# Designing a minibinder against a flatworm DNA topoisomerase

Our target was a DNA topoisomerase from Platyhelminthes.

Target sequence: MPNSRVVDVSVKEKSKPRPNGLNTVEMLRLASSCLGIGPQACMVIAERLYTSGYFNYPRTETTTYPPTFDLVGLVRQQAGHPIWGDVVKDLLATGLTPPRPGHDAGDHPPIVPMRLALPSELSGDAVRLYELVAKNFLASVSEICICSPNI

Starting binder: SLERRKRQKKKLKEAIKELDEIAKGYEEKKAKGEDVEKIEKLLKEVQDAKDILTYLKDIPDDDPFELSDKEFQEVIKEFLGEVKEEFDLFNQ

Computed backbone of the complex, before any changes:
């Protein structure tokens, strides 16, 4: 009865709801389950990505994007990516799907990529965490990605 | 606040103890030769949950990161409650 996911899946598979904006606990959960990265190591990497300008502040409960958030601009930054850049260009041409409502905890926005990171710019677990966060962000504003197997 | 963090830390310690009991239950089933591959996956899920709750328990008292009571209840539901339900179903 389980439904498996692949990035380029057929329409026959069970669809999952789009993710909300990513908060800290969900990032820790996905990093552990999908990447085998423990919570302490994940926060070290996320804070390094934050101080390097690749992520926004990685300590938040909020899963809704503020209305002033430039989602189109953030998505556009990803158009140069060698893996998902073409998907991003198609998404921009057709228009973003409005994010799900999520929850506003009154702290910081959800965790998103703030700058494109080519795979050559990062190494090891940092590239893996960057990709997880970027894919979550793109999935949250897209209908074209039916499922991701939690990567 | 310090009072909220103390309350949450106490509940986190209790939840971690319950996860340890669940892991012991799975290990006993594995030792009998039952569904070893499935049990190993379930033990990894328990360990992943325990690692997250332990990280939250060990956040220093002066760290500015603090969960609201609402988010804390969702964390307990997800990392203990759902794990317990899965264990109970496995034992049926």
């Amino acid at each position: 009865m389980p439904n498996s996911r692949v990035v380029d899946v057929s329409v026959k598979e069970k669809s999952k709801p789009r993710p909300n904006g990513l908060n800290t606990v969900e990032m820790l959960r996905l990093a552990s389950s999908c990447l085998g990265i423990g919570p302490q190591a994940c926060m070290v990497i996320a804070e390094r990505l934050y101080t390097s300008g690749y992520f926004n502040y990685p300590r938040t409960e909020t899963t809704t994007y503020p209305p002033t958030f430039d989602l189109v601009g953030l998505v556009r930054q990803q158009a140069g990516h060698p893996i998902w850049g073409d998907v991003v260009k198609d998404l921009l041409a057709t228009g973003l799907t409005p994010p799900r409502p999520g929850h506003d905890a009154g702290d910081h926005p959800p965790i998103v990529p703030m700058r494109l990171a080519l795979p050559s710019e990062l190494s090891g677990d940092a590239v893996r965490l960057y990709e997880l966060v970027a894919k979550n962000f793109l999935a949250s504003v897209s209908e074209i990605c039916i499922c991701s197997p939690n990567i | 606040s310090l009072e909220r963090r103390k309350r949450q830390k106490k509940k986190l310690k209790e939840a971690i103890k319950e996860l340890d009991e669940i892991a012991k239950g799975y290990e006993e089933k594995k030792a009998k030769g039952e569904d070893v591959e499935k049990i190993e996956k379930l033990l990894k899920e328990v360990q992943d949950a325990k690692d997250i709750l332990t990280y939250l328990k060990d956040i220093p008292d002066d760290d500015p990161f603090e969960l609201s009571d609402k988010e804390f209840q969702e964390v307990i539901k997800e990392f203990l409650g759902e794990v317990k339900e899965e264990f109970d179903l496995f034992n049926q």

All the structures and binding effects here were computed rather than measured, and they may be mistaken.

## 1. K70P+E78M

The K70P+E78M mutations greatly boosted predicted affinity for the target. Let's begin in the binder's third helix, where Glu78 had formed a salt bridge with target Arg29 but also sat near the negative charge of target Glu26. Methionine packed against Arg29 instead, plausibly keeping a useful contact without the repulsion. Earlier in that helix, Lys70 had rested on target His103, whereas proline found no steady partner. We can't divide the credit, and both mutations entered the baseline, our best design so far.

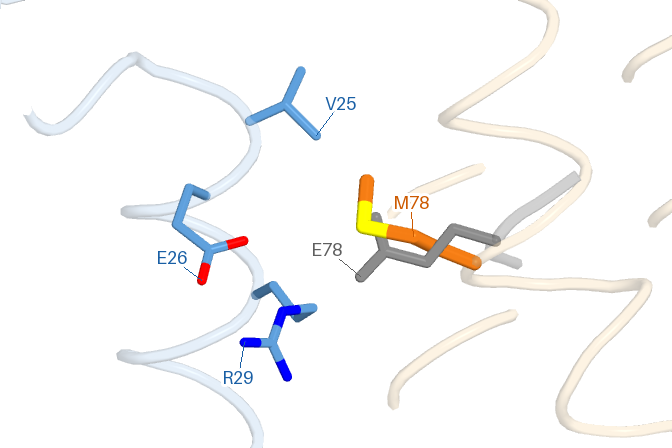
E78M beside target Val25, Glu26 and Arg29, with the old side chain gray, the new one orange and the target's residues blue. Here and below, any dashes link polar atoms that lie close in one sampled model; a bond that most other predictions lack is treated as absent in the text.

## 2. D48E+E71G

Under D48E+E71G, modelled affinity went up, and this mutant became the baseline. Asp48, in the binder's second helix, had hydrogen-bonded to target Ser32; the longer glutamate only grazed Ser32 and Ser33. In the third helix, replacing Glu71 with glycine removed a hydrogen bond to target Asn23 and most of the contact with target Glu61. How could losing contacts help? Perhaps removing a negative charge beside Glu61 outweighed the losses, although neither mutation was tested alone.

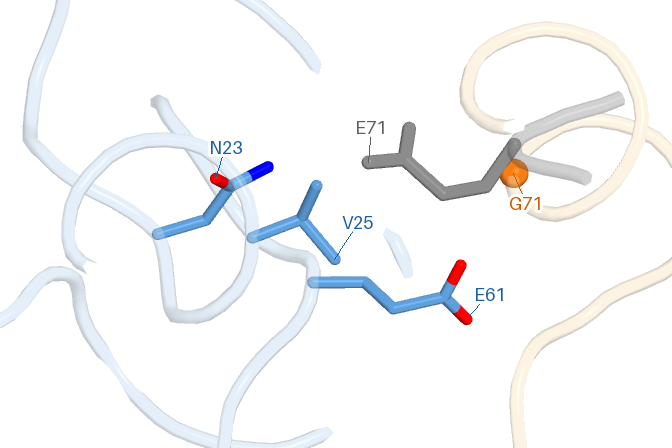
E71G with target Asn23, Val25 and Glu61.

## 3. Y55W+F79W

Swapping in Y55W+F79W left a far weaker predicted binder, so the baseline stood. Tyr55, in the binder's second helix, had nestled against target Leu28, Pro39, Gln40 and Met43, while Phe79, in the third, lay on target Val25 and Arg29. The mutant could not be placed reliably on the target. Tryptophan's double ring may have been too large for one site or both.

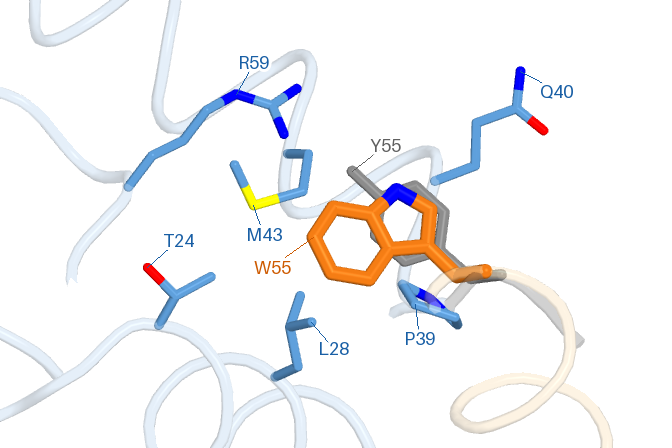
Y55W among target Thr24, Leu28, Pro39, Gln40, Met43 and Arg59.

## 4. D63A+P64I

The D63A+P64I mutations compromised computed affinity and were dropped. Here we move to the loop between the binder's second and third helices. Asp63 had made a salt bridge with target Arg59, and alanine kept no lasting contact. Binder position 64 just brushed target Tyr57 as either proline or isoleucine, so the lost charge pair seemed the likelier cause.

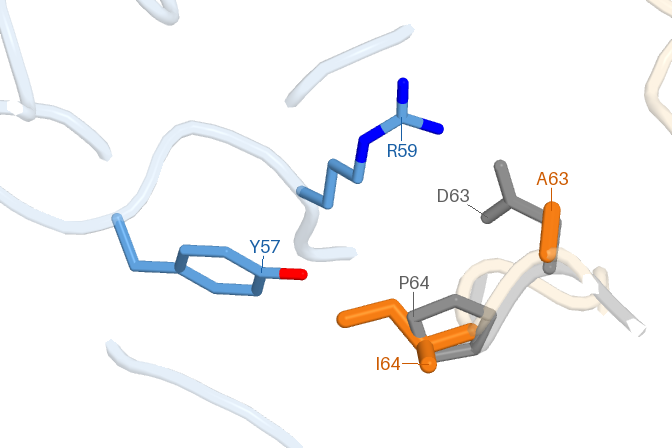
P64I and D63A near target Tyr57 and Arg59.

## 5. Y55F+V75I

Under Y55F+V75I, predicted affinity fell sharply, and the baseline stayed. Notice how small these changes were: binder residue 55 lost a hydroxyl, and residue 75, in the third helix, gained one carbon. Phe55 still met target Leu28, Pro39, Gln40 and Met43, and Ile75 still met target Val25. The contacts did not explain the drop, though the hydroxyl or valine's exact fit may have mattered.

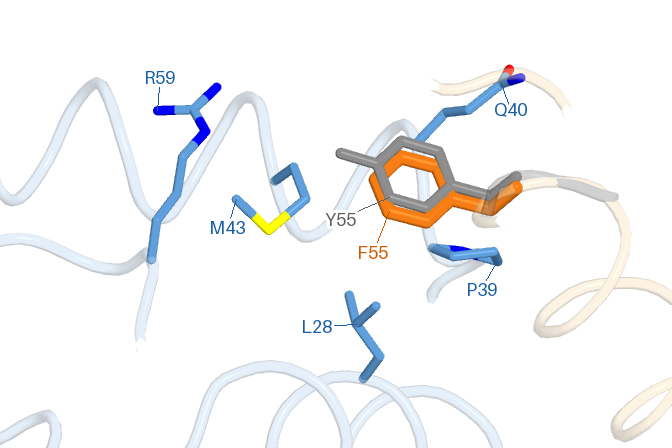
Y55F with target Leu28, Pro39, Gln40, Met43 and Arg59.

## 6. S68R+F79Y

Swapping in S68R+F79Y made the binder much weaker in the prediction, and neither mutation was kept. The binder's loop residue Ser68 had held target Glu61 through both backbone and side-chain hydrogen bonds. With no trustworthy placement for the mutant, we can only speculate: the long arginine may have disrupted that arrangement, or the added hydroxyl at binder position 79 may have suited the nonpolar target Val25 poorly.

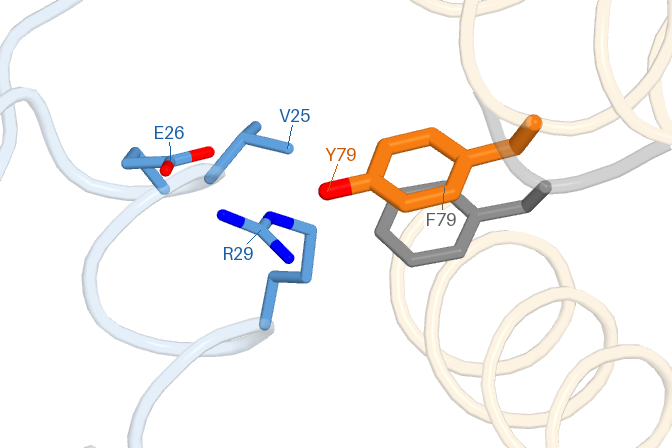
F79Y beside target Val25, Glu26 and Arg29.

## 7. Y55V+M78D

The Y55V+M78D mutations severely compromised expected affinity, leaving the baseline unchanged. The binder's smaller Val55 still reached target Leu28, Pro39 and Gln40, but no longer Met43. Binder Asp78 lost methionine's packing against target Arg29 and restored a negative charge to a position near target Glu26. Either change could have hurt, and a new contact between binder Leu56 and target Val25 did not make up the difference.

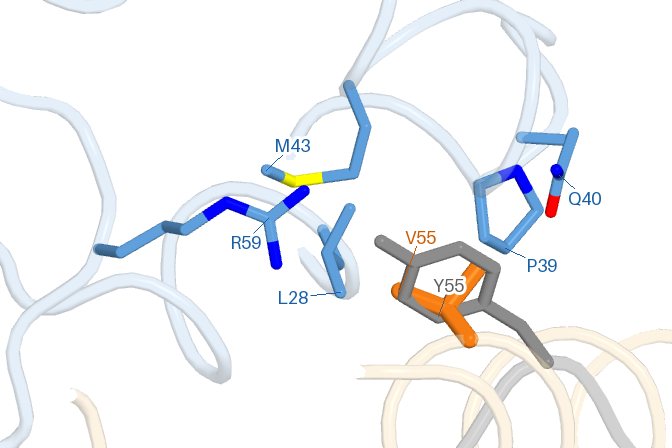
Y55V with target Leu28, Pro39, Gln40, Met43 and Arg59.

## 8. D63Y+V75S

Under D63Y+V75S, computed affinity went down steeply, and the mutant was set aside. Binder Tyr63 traded the salt bridge with target Arg59 for a hydrogen bond and packing. Binder Ser75 still touched target Val25 and added hydrogen bonds to target Asn23 and Glu61.

But the whole binder shifted. Although its Glu82 gained a salt bridge with target Arg29, its Met78 left that arginine, its Asp51 left target Pro39, and its Ser68 lost a hydrogen bond to target Glu61. The new polar contacts apparently could not repay the loss of the earlier fit.

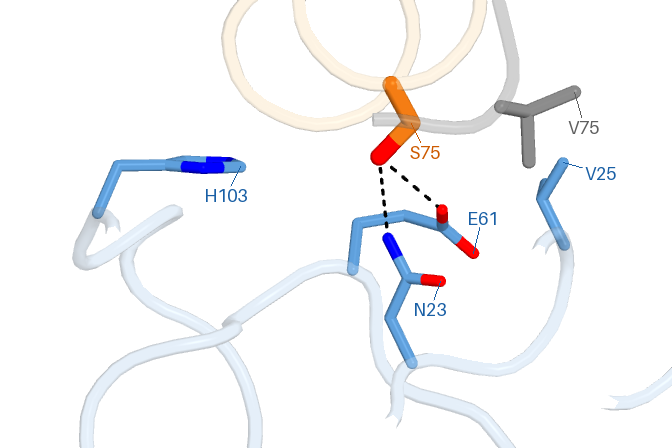
V75S with target Asn23, Val25, Glu61 and His103, the old binder laid onto the new pose.

## 9. I52Y+F65N

Swapping in I52Y+F65N gave a far weaker modelled binder, which was discarded. Ile52, in the binder's second helix, had packed against target Leu28 and Pro39, and Phe65, in the loop, against target Thr24 and Arg59. No dependable complex emerged for the mutant. Tyrosine may have crowded the first site, while the small, polar asparagine may have left the second uncovered.

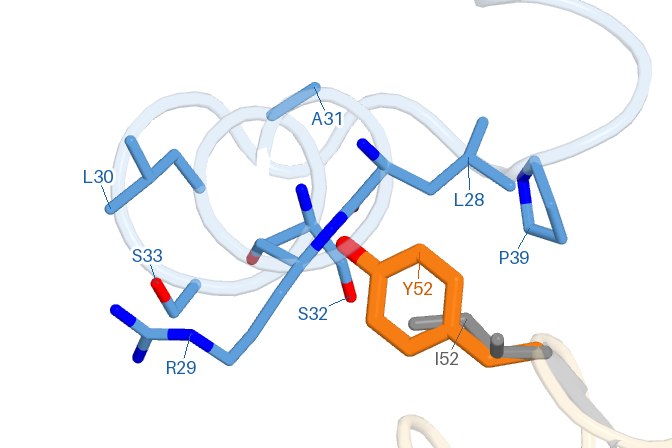
I52Y laid onto the earlier design's pose, with target Leu28 through Ser33 and Pro39.

## 10. V75L+F79L

The V75L+F79L mutations cut predicted affinity heavily, so the baseline held. Binder Leu75 stayed against target Val25, but binder Leu79 lost Val25 and only skimmed target Arg29. Both replacements were hydrophobic, which suggests that greasiness alone was not enough here. The broad face of phenylalanine, the compact shape of valine, or both probably counted.

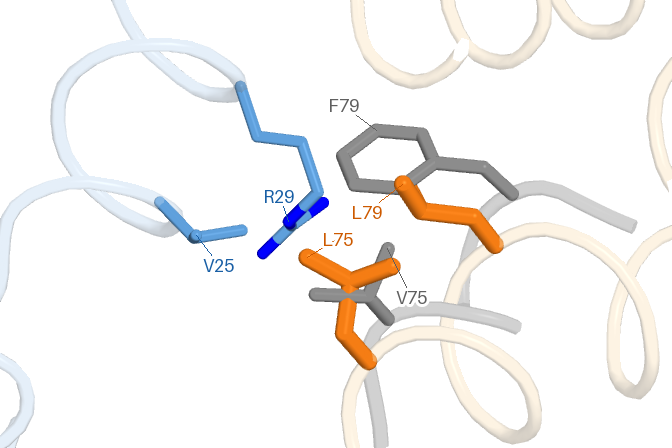
F79L and V75L beside target Val25 and Arg29.

## 11. E66Y+F79Q

Under E66Y+F79Q, expected affinity dropped a long way, and both mutations were left behind. The binder's loop position 66 hardly met target Glu61 before or after. Binder Gln79, however, gave up the ring's packing on target Val25 and scarcely reached Arg29, and binder Ile52 lost its contact with target Pro39. That pointed toward the loss of Phe79, without proving it.

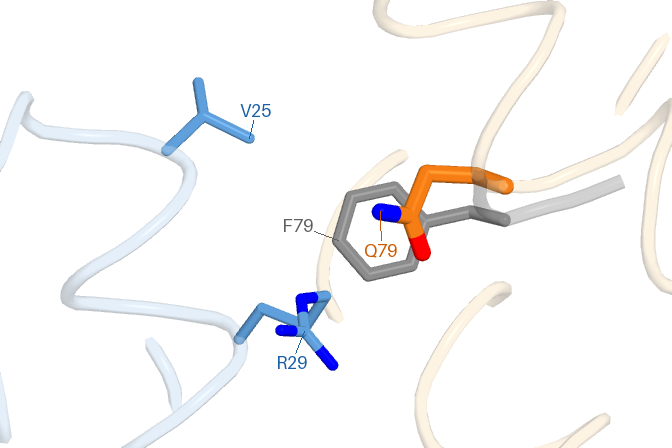
F79Q with target Val25 and Arg29.

## 12. D63T+V75A

Swapping in D63T+V75A left a weaker predicted binder, and the baseline remained. The binder's neutral Thr63 could not form the salt bridge and made only glancing contact with target Arg59. Its Ala75, two carbons smaller than valine, barely reached target Val25. Each mutation loosened an existing contact, so either could have contributed.

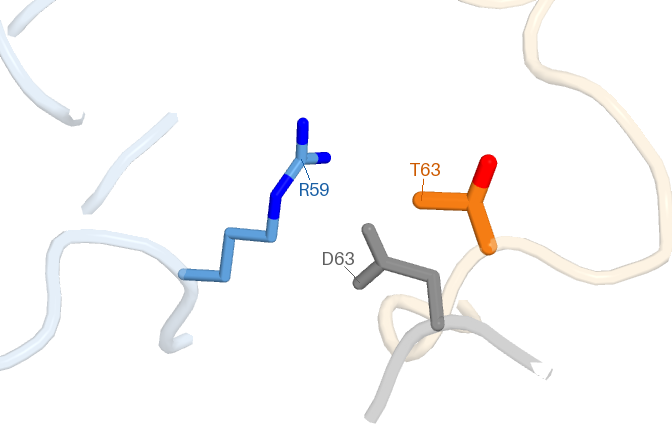
D63T beside target Arg59.

## 13. K38E+D51N

The K38E+D51N mutations boosted modelled affinity and were carried into the baseline. Both sat in the binder's second helix. Position 38 had no stable contact with the target as lysine or glutamate, and Asn51 leaned on target Pro39 just as aspartate had. The contacts alone therefore offered no explanation. A neutral amide may be easier to bury against proline than a charged carboxylate, or the charge reversal at 38 may have acted indirectly.

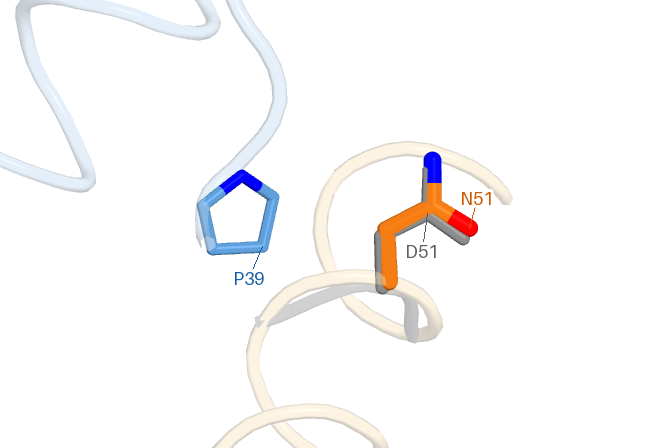
D51N beside target Pro39.

## 14. N51W+D63E

Under N51W+D63E, computed affinity fell far below the new baseline, and the mutant was dropped. Binder Asn51 had rested on target Pro39, and binder Asp63 had paired with target Arg59, but the mutant's position was too uncertain to assign contacts. Tryptophan may have been too bulky. Glutamate kept the charge, though its extra length could have spoiled the salt bridge geometry.

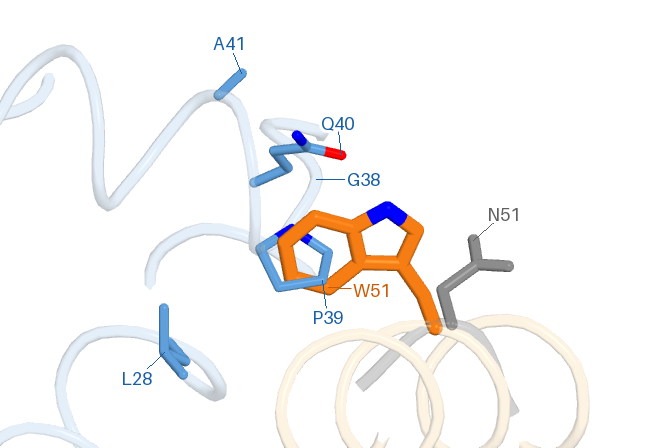
N51W laid onto the earlier design's pose, with target Leu28, Gly38, Pro39, Gln40 and Ala41.

## 15. E45Y+E48Q

Swapping in E45Y+E48Q produced a much weaker predicted binder, so the baseline stood. In the binder's second helix, position 45 made no steady target contact in either form. Glu48 had grazed target Ser32 and Ser33, whereas Gln48 hydrogen-bonded to the backbone of Ser32, and the binder moved on the target. The local contacts did not account for the loss; the shift, or the removal of two negative charges, might have.

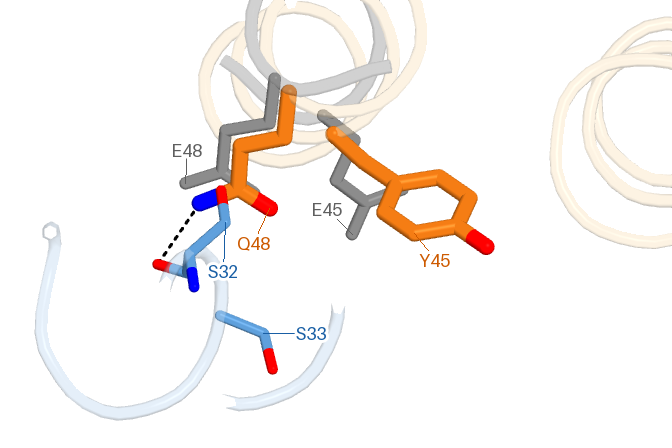
E48Q and E45Y with target Ser32 and Ser33.

## 16. N51F+L67I

The N51F+L67I mutations badly compromised expected affinity and were not retained. Binder Asn51 had lain against target Pro39, and the loop residue Leu67 against target Glu61. The mutant had no convincing bound arrangement. A large ring at 51 was again a suspect, but isoleucine branches closer to the backbone than leucine and could also have disturbed the binder's loop.

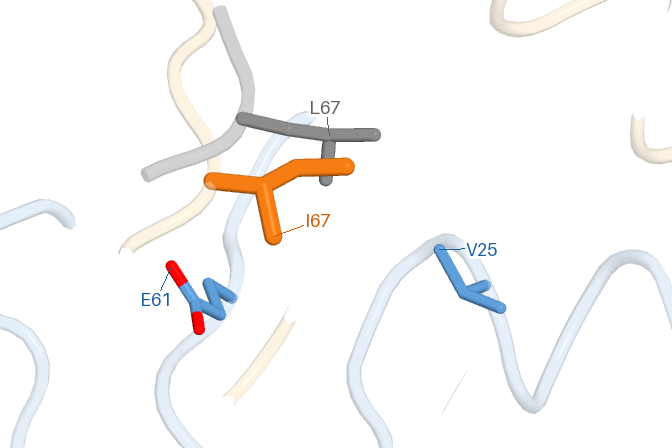
L67I near target Val25 and Glu61.

## The final design

The best design overall was mutant 13, which carried K38E+D48E+D51N+K70P+E71G+E78M. It was predicted to bind far better than the starting binder, with a confidently modelled interface.

Final sequence: SLERRKRQKKKLKEAIKELDEIAKGYEEKKAKGEDVEEIEKLLKEVQEAKNILTYLKDIPDDDPFELSDPGFQEVIKMFLGEVKEEFDLFNQ

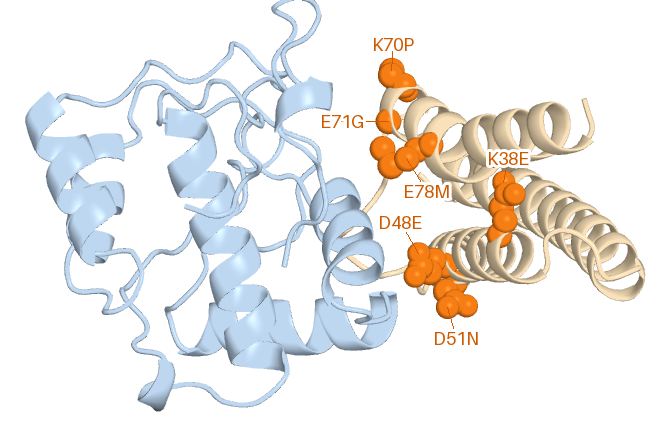
The whole final complex, with the target pale blue, the binder pale orange and side chains that differ from the start as orange spheres.

## What this target wants

So what should you take away? Mutations always came in pairs, so preferences at single positions remain inferences. In the binder's second helix, the predictions favored a small, neutral Asn51 on target Pro39, an aliphatic Ile52 on target Leu28 and Pro39, and Tyr55 extending across that patch to Gln40 and Met43.

In the binder's loop, they favored a short, acidic Asp63 paired with target Arg59 and an aromatic Phe65 against target Thr24, Arg59 and Thr60. Binder Leu67 supplied packing against target Glu61, and the small, polar Ser68 supplied hydrogen bonds to it.

In the third helix, they favored nonpolar side chains of particular shapes: compact Val75 on target Val25, flexible Met78 on target Arg29, and Phe79 across both.

Finally, the predictions argued against acids at binder positions 71 and 78, near target Glu61 and Glu26, and against large rings at binder positions 51 and 52. Every mutant that replaced the binder's Tyr55, Asp63, Val75 or Phe79 fared worse, even with a close chemical relative. Preserving that fit while removing like-charge neighbors was favored over gaining hydrogen bonds in a shifted pose.